The target is a DUF1858 domain-containing protein.

Target sequence: MKISKDMTIGEVVRNHPECVEVLFNFGLGCVGCPSAQAETIEEACSVHGMDVNELVEALNKEAK

Starting binder, a nanobody numbered sequentially along its chain: QVQLQESGGGLVQPGGSLRLSCAASGDISEFLSDGWYRQSPGKQRELVATIYSVGVTEHVYSVKGRFTISRENAKNAWYLQMNSLKPEDTGVYYCHAMDFDFEDSWGQGTQVTVSS

Here is the predicted structure of the unmutated complex.
Amino acid sequence: MKISKDMTIGEVVRNHPECVEVLFNFGLGCVGCPSAQAETIEEACSVHGMDVNELVEALNKEAK
Amino acid sequence: QVQLQESGGGLVQPGGSLRLSCAASGDISEFLSDGWYRQSPGKQRELVATIYSVGVTEHVYSVKGRFTISRENAKNAWYLQMNSLKPEDTGVYYCHAMDFDFEDSWGQGTQVTVSS
């Protein structure tokens, strides 16, 4: 597992730029803004009402 | 730092159109996002439109339906097509880029004046 729920959105973008589209597909909007960069995947899912397990699974399918 | 240069600004009547261009010195495939900001006299610089590397676009409400951001990777450039211009759109327009490390680059700005 290359991406875990404890990683921040900023870390995902830096380390796995190929995953940016997955973030948008799940409904994350302002991927480049400072507040988004600092949120963990788990926190972003809580704020936006998304299933953390589904997002982590989708991210890991795309991650290289 | 990547160098950005705007062009296409000018004086136009209300209801008119302008197309702004931003040329980048580097490969724009390295950007997370490209965008346009504007600064009206006496106001802070504000976001106008953003296009992400994945093709998702965002426009602020006041310009939605009138302005269109687009990107041409082969020319290392992105554009702002501005239609139905209003006096409120007057300002200095800046192109902006952000890379995947969240580092910003800015152009020098181009004046857009909408006046009869």

All structures and binding outcomes here are computational predictions, and none has been measured.

Is changing the binder's Leu32 to Tyr and Phe102 to Gly a gain or a loss for binding? A large predicted loss. Leu32, in CDR1, rests on target Val20, while Phe102, in CDR3, spans target Gly10, Val13, Arg14, Gly32 and Gln37. The variant has no reliable pose, but glycine, lacking a side chain, probably leaves that broad patch uncovered.

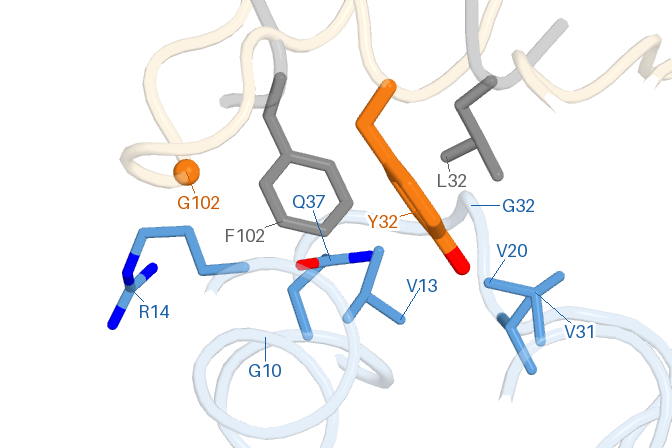
Leu32 to Tyr and Phe102 to Gly, with old side chains gray, new ones orange, and target residues including Val13, Arg14 and Val20 blue. Each close-up shows one of several predicted models, with close polar atoms joined by dashes; the discussion ignores those that don't recur across predictions.

Any benefit from Tyr52 to Thr, Asp101 to Tyr and Phe102 to Tyr? None: the set is a predicted liability. In the baseline, the best design so far, Tyr52 of CDR2 lies against target Phe24, and Asp101 grazes target Arg14. Threonine may be too short to replace the ring, though an uncertain pose leaves the cause open.

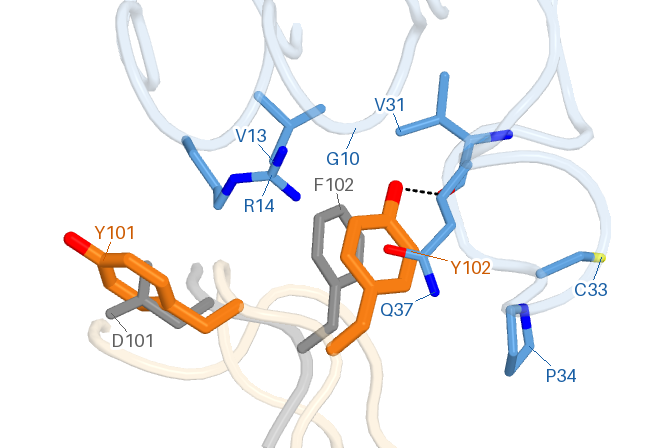
Phe102 to Tyr and Asp101 to Tyr beside target Val13, Arg14 and Gln37.

Does the version with Tyr52 to His and Phe102 to Leu bind better than the baseline? No, it is predicted to be far poorer. Its contacts cannot be assigned, but both changes shrink side chains that cover target surface, plausibly loosening the fit at target Phe24 and Val13.

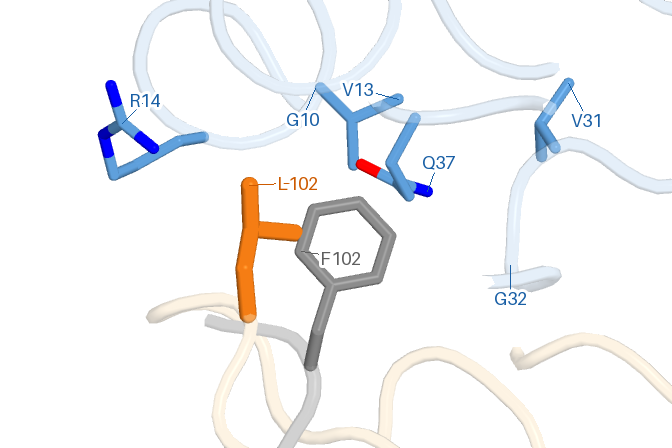
Phe102 to Leu among target Gly10, Val13, Arg14 and Gln37.

Would you call Phe100 to Lys with Phe102 to His a gain or a loss? A heavy loss, by prediction. The baseline's Phe100, in CDR3, sits on target Val13 and Pro17. No dependable pose emerges, but charged lysine and polar histidine seem poor substitutes for two phenyl rings around these nonpolar residues.

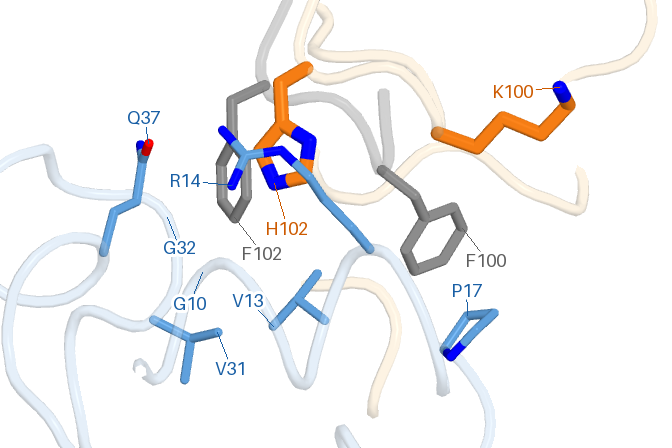
Phe102 to His and Phe100 to Lys, overlaid on the baseline pose near target Val13, Arg14 and Pro17.

Does binding benefit from Glu58 to Gln and Phe102 to Arg? No, the pair is expected to be a severe liability. Glu58, in CDR2, only brushes target Gly29. Arginine at 102 would bring positive charge near target Arg14, so repulsion is possible, although the variant cannot be placed reliably.

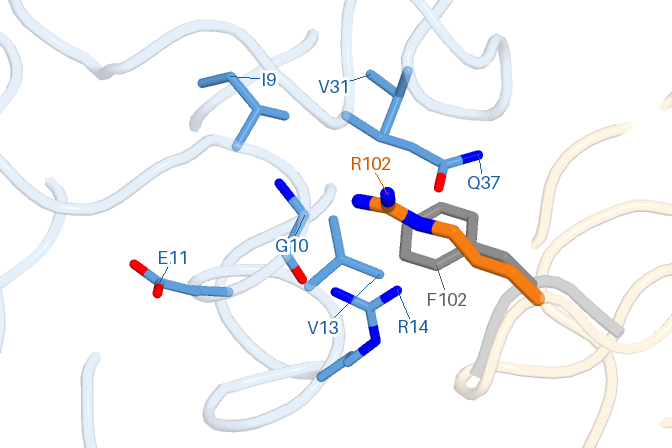
Phe102 to Arg, overlaid on the baseline pose near target Glu11, Val13 and Arg14.

Is a binder carrying Leu32 to Met, Tyr52 to Lys and Phe100 to His better than the baseline? No, it is modelled as much poorer, with no settled pose. Methionine stays hydrophobic, but the other changes put charged or polar groups where rings meet target Phe24, Val13 and Pro17, probably a mismatch.

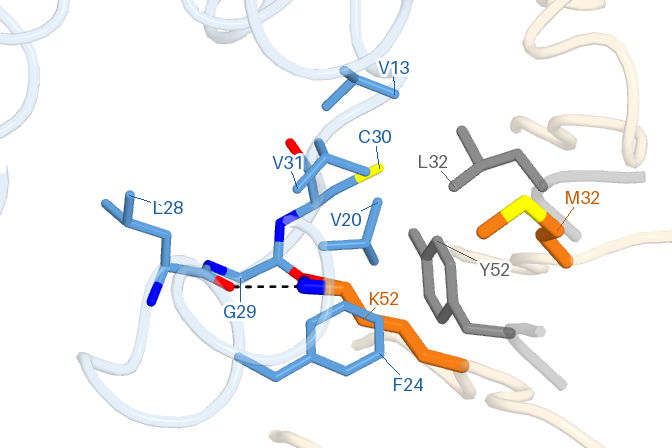
Tyr52 to Lys and Leu32 to Met beside target Val20, Phe24 and Val31.

Gain or loss: Tyr52 to Phe together with Phe100 to Val? A large computed loss. Binder position 52 keeps its ring but loses its hydroxyl, and valine may not reach across target Val13 and Pro17. Without a trustworthy pose neither can be singled out, but hydrophobicity alone appears insufficient.

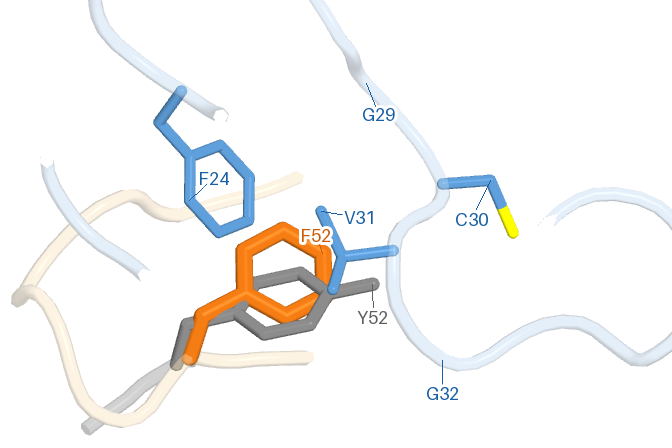
Tyr52 to Phe, overlaid on the baseline pose near target Phe24, Val31 and Gly32.

Any benefit from Phe100 to Tyr and Phe102 to Tyr? Yes, a predicted benefit, and this becomes the baseline. Tyr100 keeps target Val13 and Pro17 and adds Val20. Tyr102 retains the old ring's contacts and hydrogen bonds to the backbone of target Val31, while the unchanged Tyr52 gains a bond to the backbone of target Gly32.

Tyrosine probably suits this surface because it preserves aromatic packing while offering a hydroxyl to exposed backbone. Tyr102 also appears in the second round's poorer variant, so its accompanying changes matter.

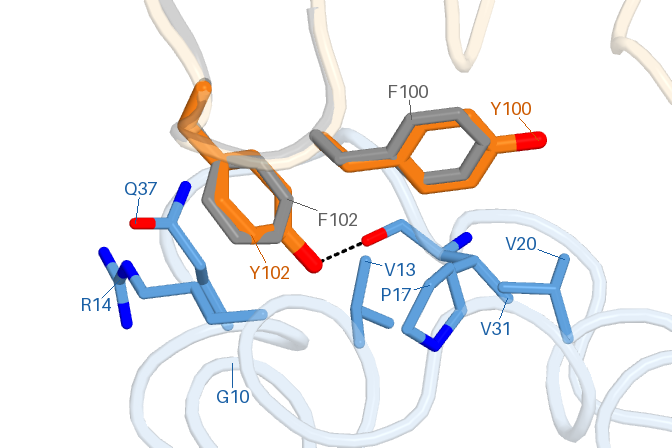
Phe102 to Tyr and Phe100 to Tyr with target Val13, Pro17, Val20 and Val31.

Do Tyr100 to Phe, Asp101 to Ala and Tyr102 to Leu make a better binder than this new baseline? No, the prediction is a poorer one. Its pose is unclear, but leucine cannot supply the hydroxyl that bonds to target Val31, and alanine removes a negative charge beside target Arg14. Either could contribute.

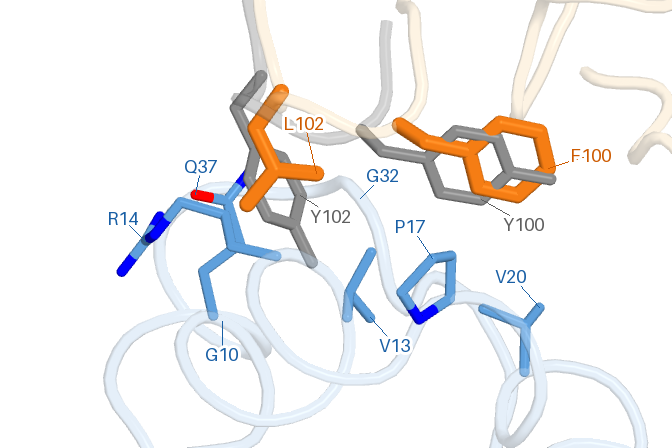
Tyr102 to Leu and Tyr100 to Phe near target Val13, Arg14 and Pro17.

Are Ser33 to Leu and Met98 to Lys a gain or a loss? A predicted gain, and both carry forward. In CDR1, Ser33 has no consistent contact, whereas Leu33 just reaches target Gly32. In CDR3, Lys98 leans on that glycine as methionine does in the baseline.

Elsewhere, binder Tyr52 adds a hydrogen bond to the backbone of target Val31, and Tyr102 loses its packing against target Arg14. The local contacts explain little, so the benefit may come from a shift in how the loops sit.

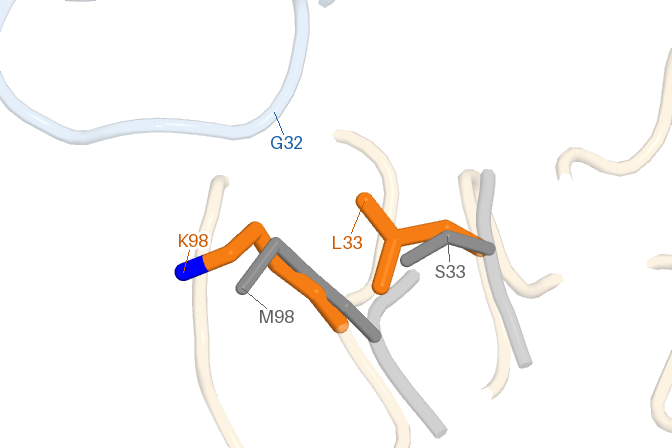
Met98 to Lys and Ser33 to Leu beside target Gly32.

Is there any benefit in Leu32 to Ile with Tyr52 to Leu? None: they are a major predicted liability. By now Leu32 touches target Val13 and Val20, while Tyr52 presses against target Phe24 and Val31 and bonds to the backbone at Val31 and Gly32. The variant has no convincing pose, plausibly because leucine offers neither a ring nor a hydroxyl.

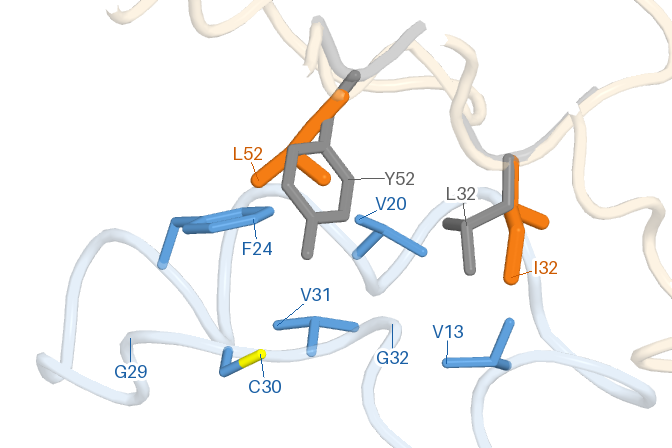
Tyr52 to Leu and Leu32 to Ile, overlaid on the baseline pose near target Val20, Phe24 and Val31.

Does the version with Val56 to Pro and Tyr100 to Phe outdo the baseline? No, it is expected to bind far more poorly. Val56, in CDR2, meets target Phe24, and Tyr100 covers target Val13 and Pro17. Proline may distort the loop, and the missing hydroxyl may also matter, but the new contacts are unknown.

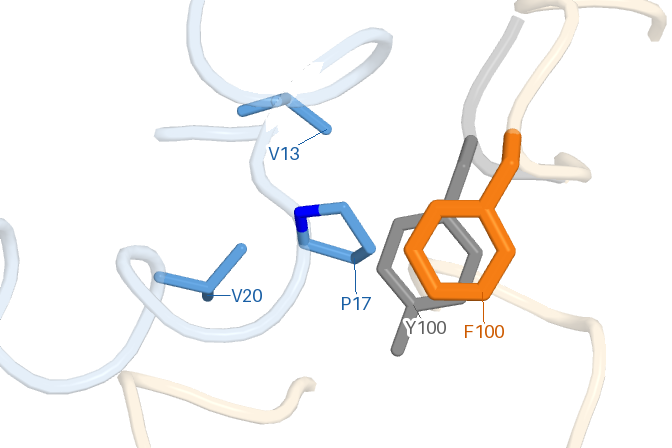
Tyr100 to Phe, overlaid on the baseline pose near target Val13, Pro17 and Val20.

Is it a gain or a loss to return Lys98 to Met, Tyr100 to Phe and Tyr102 to Phe? A modelled loss. Met98 still touches target Gly32, while Phe100 keeps target Pro17 but trades Val13 for Val20. Phe102 preserves the packing yet loses the hydrogen bond to target Val31. This supports a role for the hydroxyls, without isolating either.

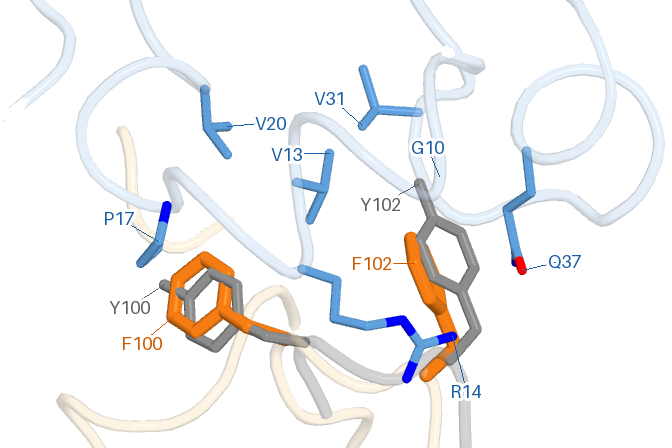
Tyr102 to Phe and Tyr100 to Phe with target Val13, Pro17, Val20 and Val31.

Any binding benefit from Glu30 to Lys, Leu32 to Phe and Asp34 to Ser? Yes, a predicted benefit, and all three CDR1 changes join the baseline. Phe32 keeps leucine's contacts with target Val13 and Val20 and extends to Val31, suggesting that the larger ring fills this hydrophobic patch better.

Binder Leu33 now settles against target Gly32 as Lys98 leaves it, and Glu58 hydrogen bonds to the backbone of target Cys30. Binder positions 30 and 34 make no stable contact before or after, but removing their negative charges could help indirectly, so Phe32 cannot take sole credit.

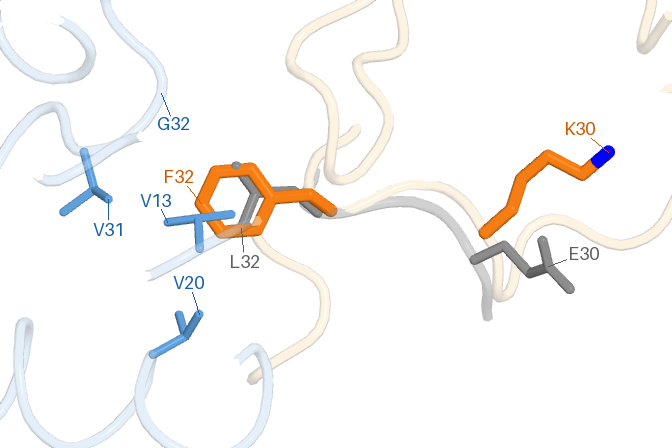
Leu32 to Phe and Glu30 to Lys, with target Val13, Val20, Val31 and Gly32.

Is the binder better with Val56 to Gly and Tyr100 to Phe? No, it is computed to be much poorer, and its placement is uncertain. Glycine removes the side chain that meets target Phe24 and may loosen CDR2. Both rounds that change Val56 also carry Phe100, so their effects cannot be separated.

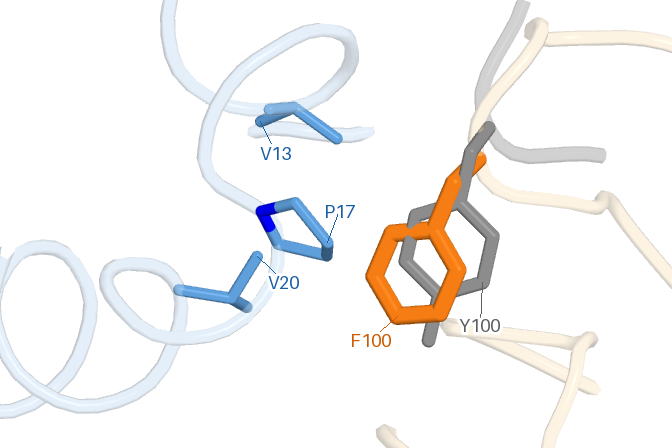
Tyr100 to Phe beside target Val13, Pro17 and Val20.

Would you expect a gain or a loss from Leu33 to Phe, Tyr52 to Arg and Tyr102 to His? The prediction is a steep loss. Both tyrosines that bond to the target backbone are replaced, and a bulkier Phe33 could crowd target Gly32. With no reliable pose, these explanations remain inferences.

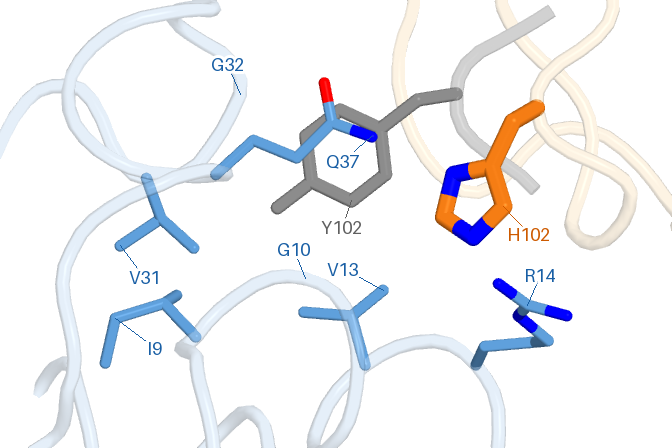
Tyr102 to His, overlaid on the baseline pose near target Gly10, Val13, Val31 and Gln37.

The best design overall comes from the fourteenth round. It carries Glu30 to Lys, Leu32 to Phe, Ser33 to Leu, Asp34 to Ser, Met98 to Lys, Phe100 to Tyr and Phe102 to Tyr. It is predicted to bind far better than the start, with moderate confidence in its modelled interface.

Final sequence: QVQLQESGGGLVQPGGSLRLSCAASGDISKFFLSGWYRQSPGKQRELVATIYSVGVTEHVYSVKGRFTISRENAKNAWYLQMNSLKPEDTGVYYCHAKDYDYEDSWGQGTQVTVSS

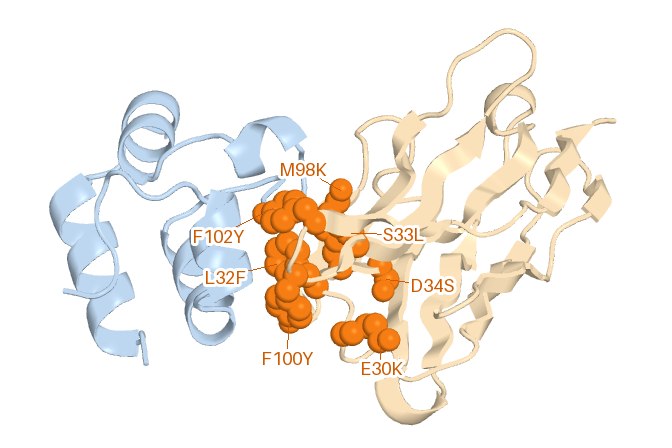
The whole final complex, with the target pale blue, the binder pale orange and side chains that differ from the start as orange spheres.

Against this target, the predictions favor aromatic side chains that cover hydrophobic surface, with hydroxyls where the target backbone is within reach. Binder Tyr52 lies on target Phe24 and Val31 and bonds to the backbone at Val31 and Gly32. Binder Tyr102 covers target Gly10, Val13, Gly32 and Gln37 and also bonds to Val31. Tyrosine is favored at binder position 100, over target Val13 and Pro17, and phenylalanine at 32, among the target's valines.

Around these rings, the favored design keeps aliphatic side chains: Val54 and Val56 against target Phe24, and Leu33 against target Gly32. Acidic residues add polar contacts, with Glu58 bonding to the backbone of target Cys30 and Asp101 forming a salt bridge with target Arg14.

The predictions disfavor smaller, aliphatic or positively charged replacements at binder positions 52, 100 and 102, histidine included, as well as glycine or proline at 56. Because every round combines changes, these preferences are best supported in the combinations tried.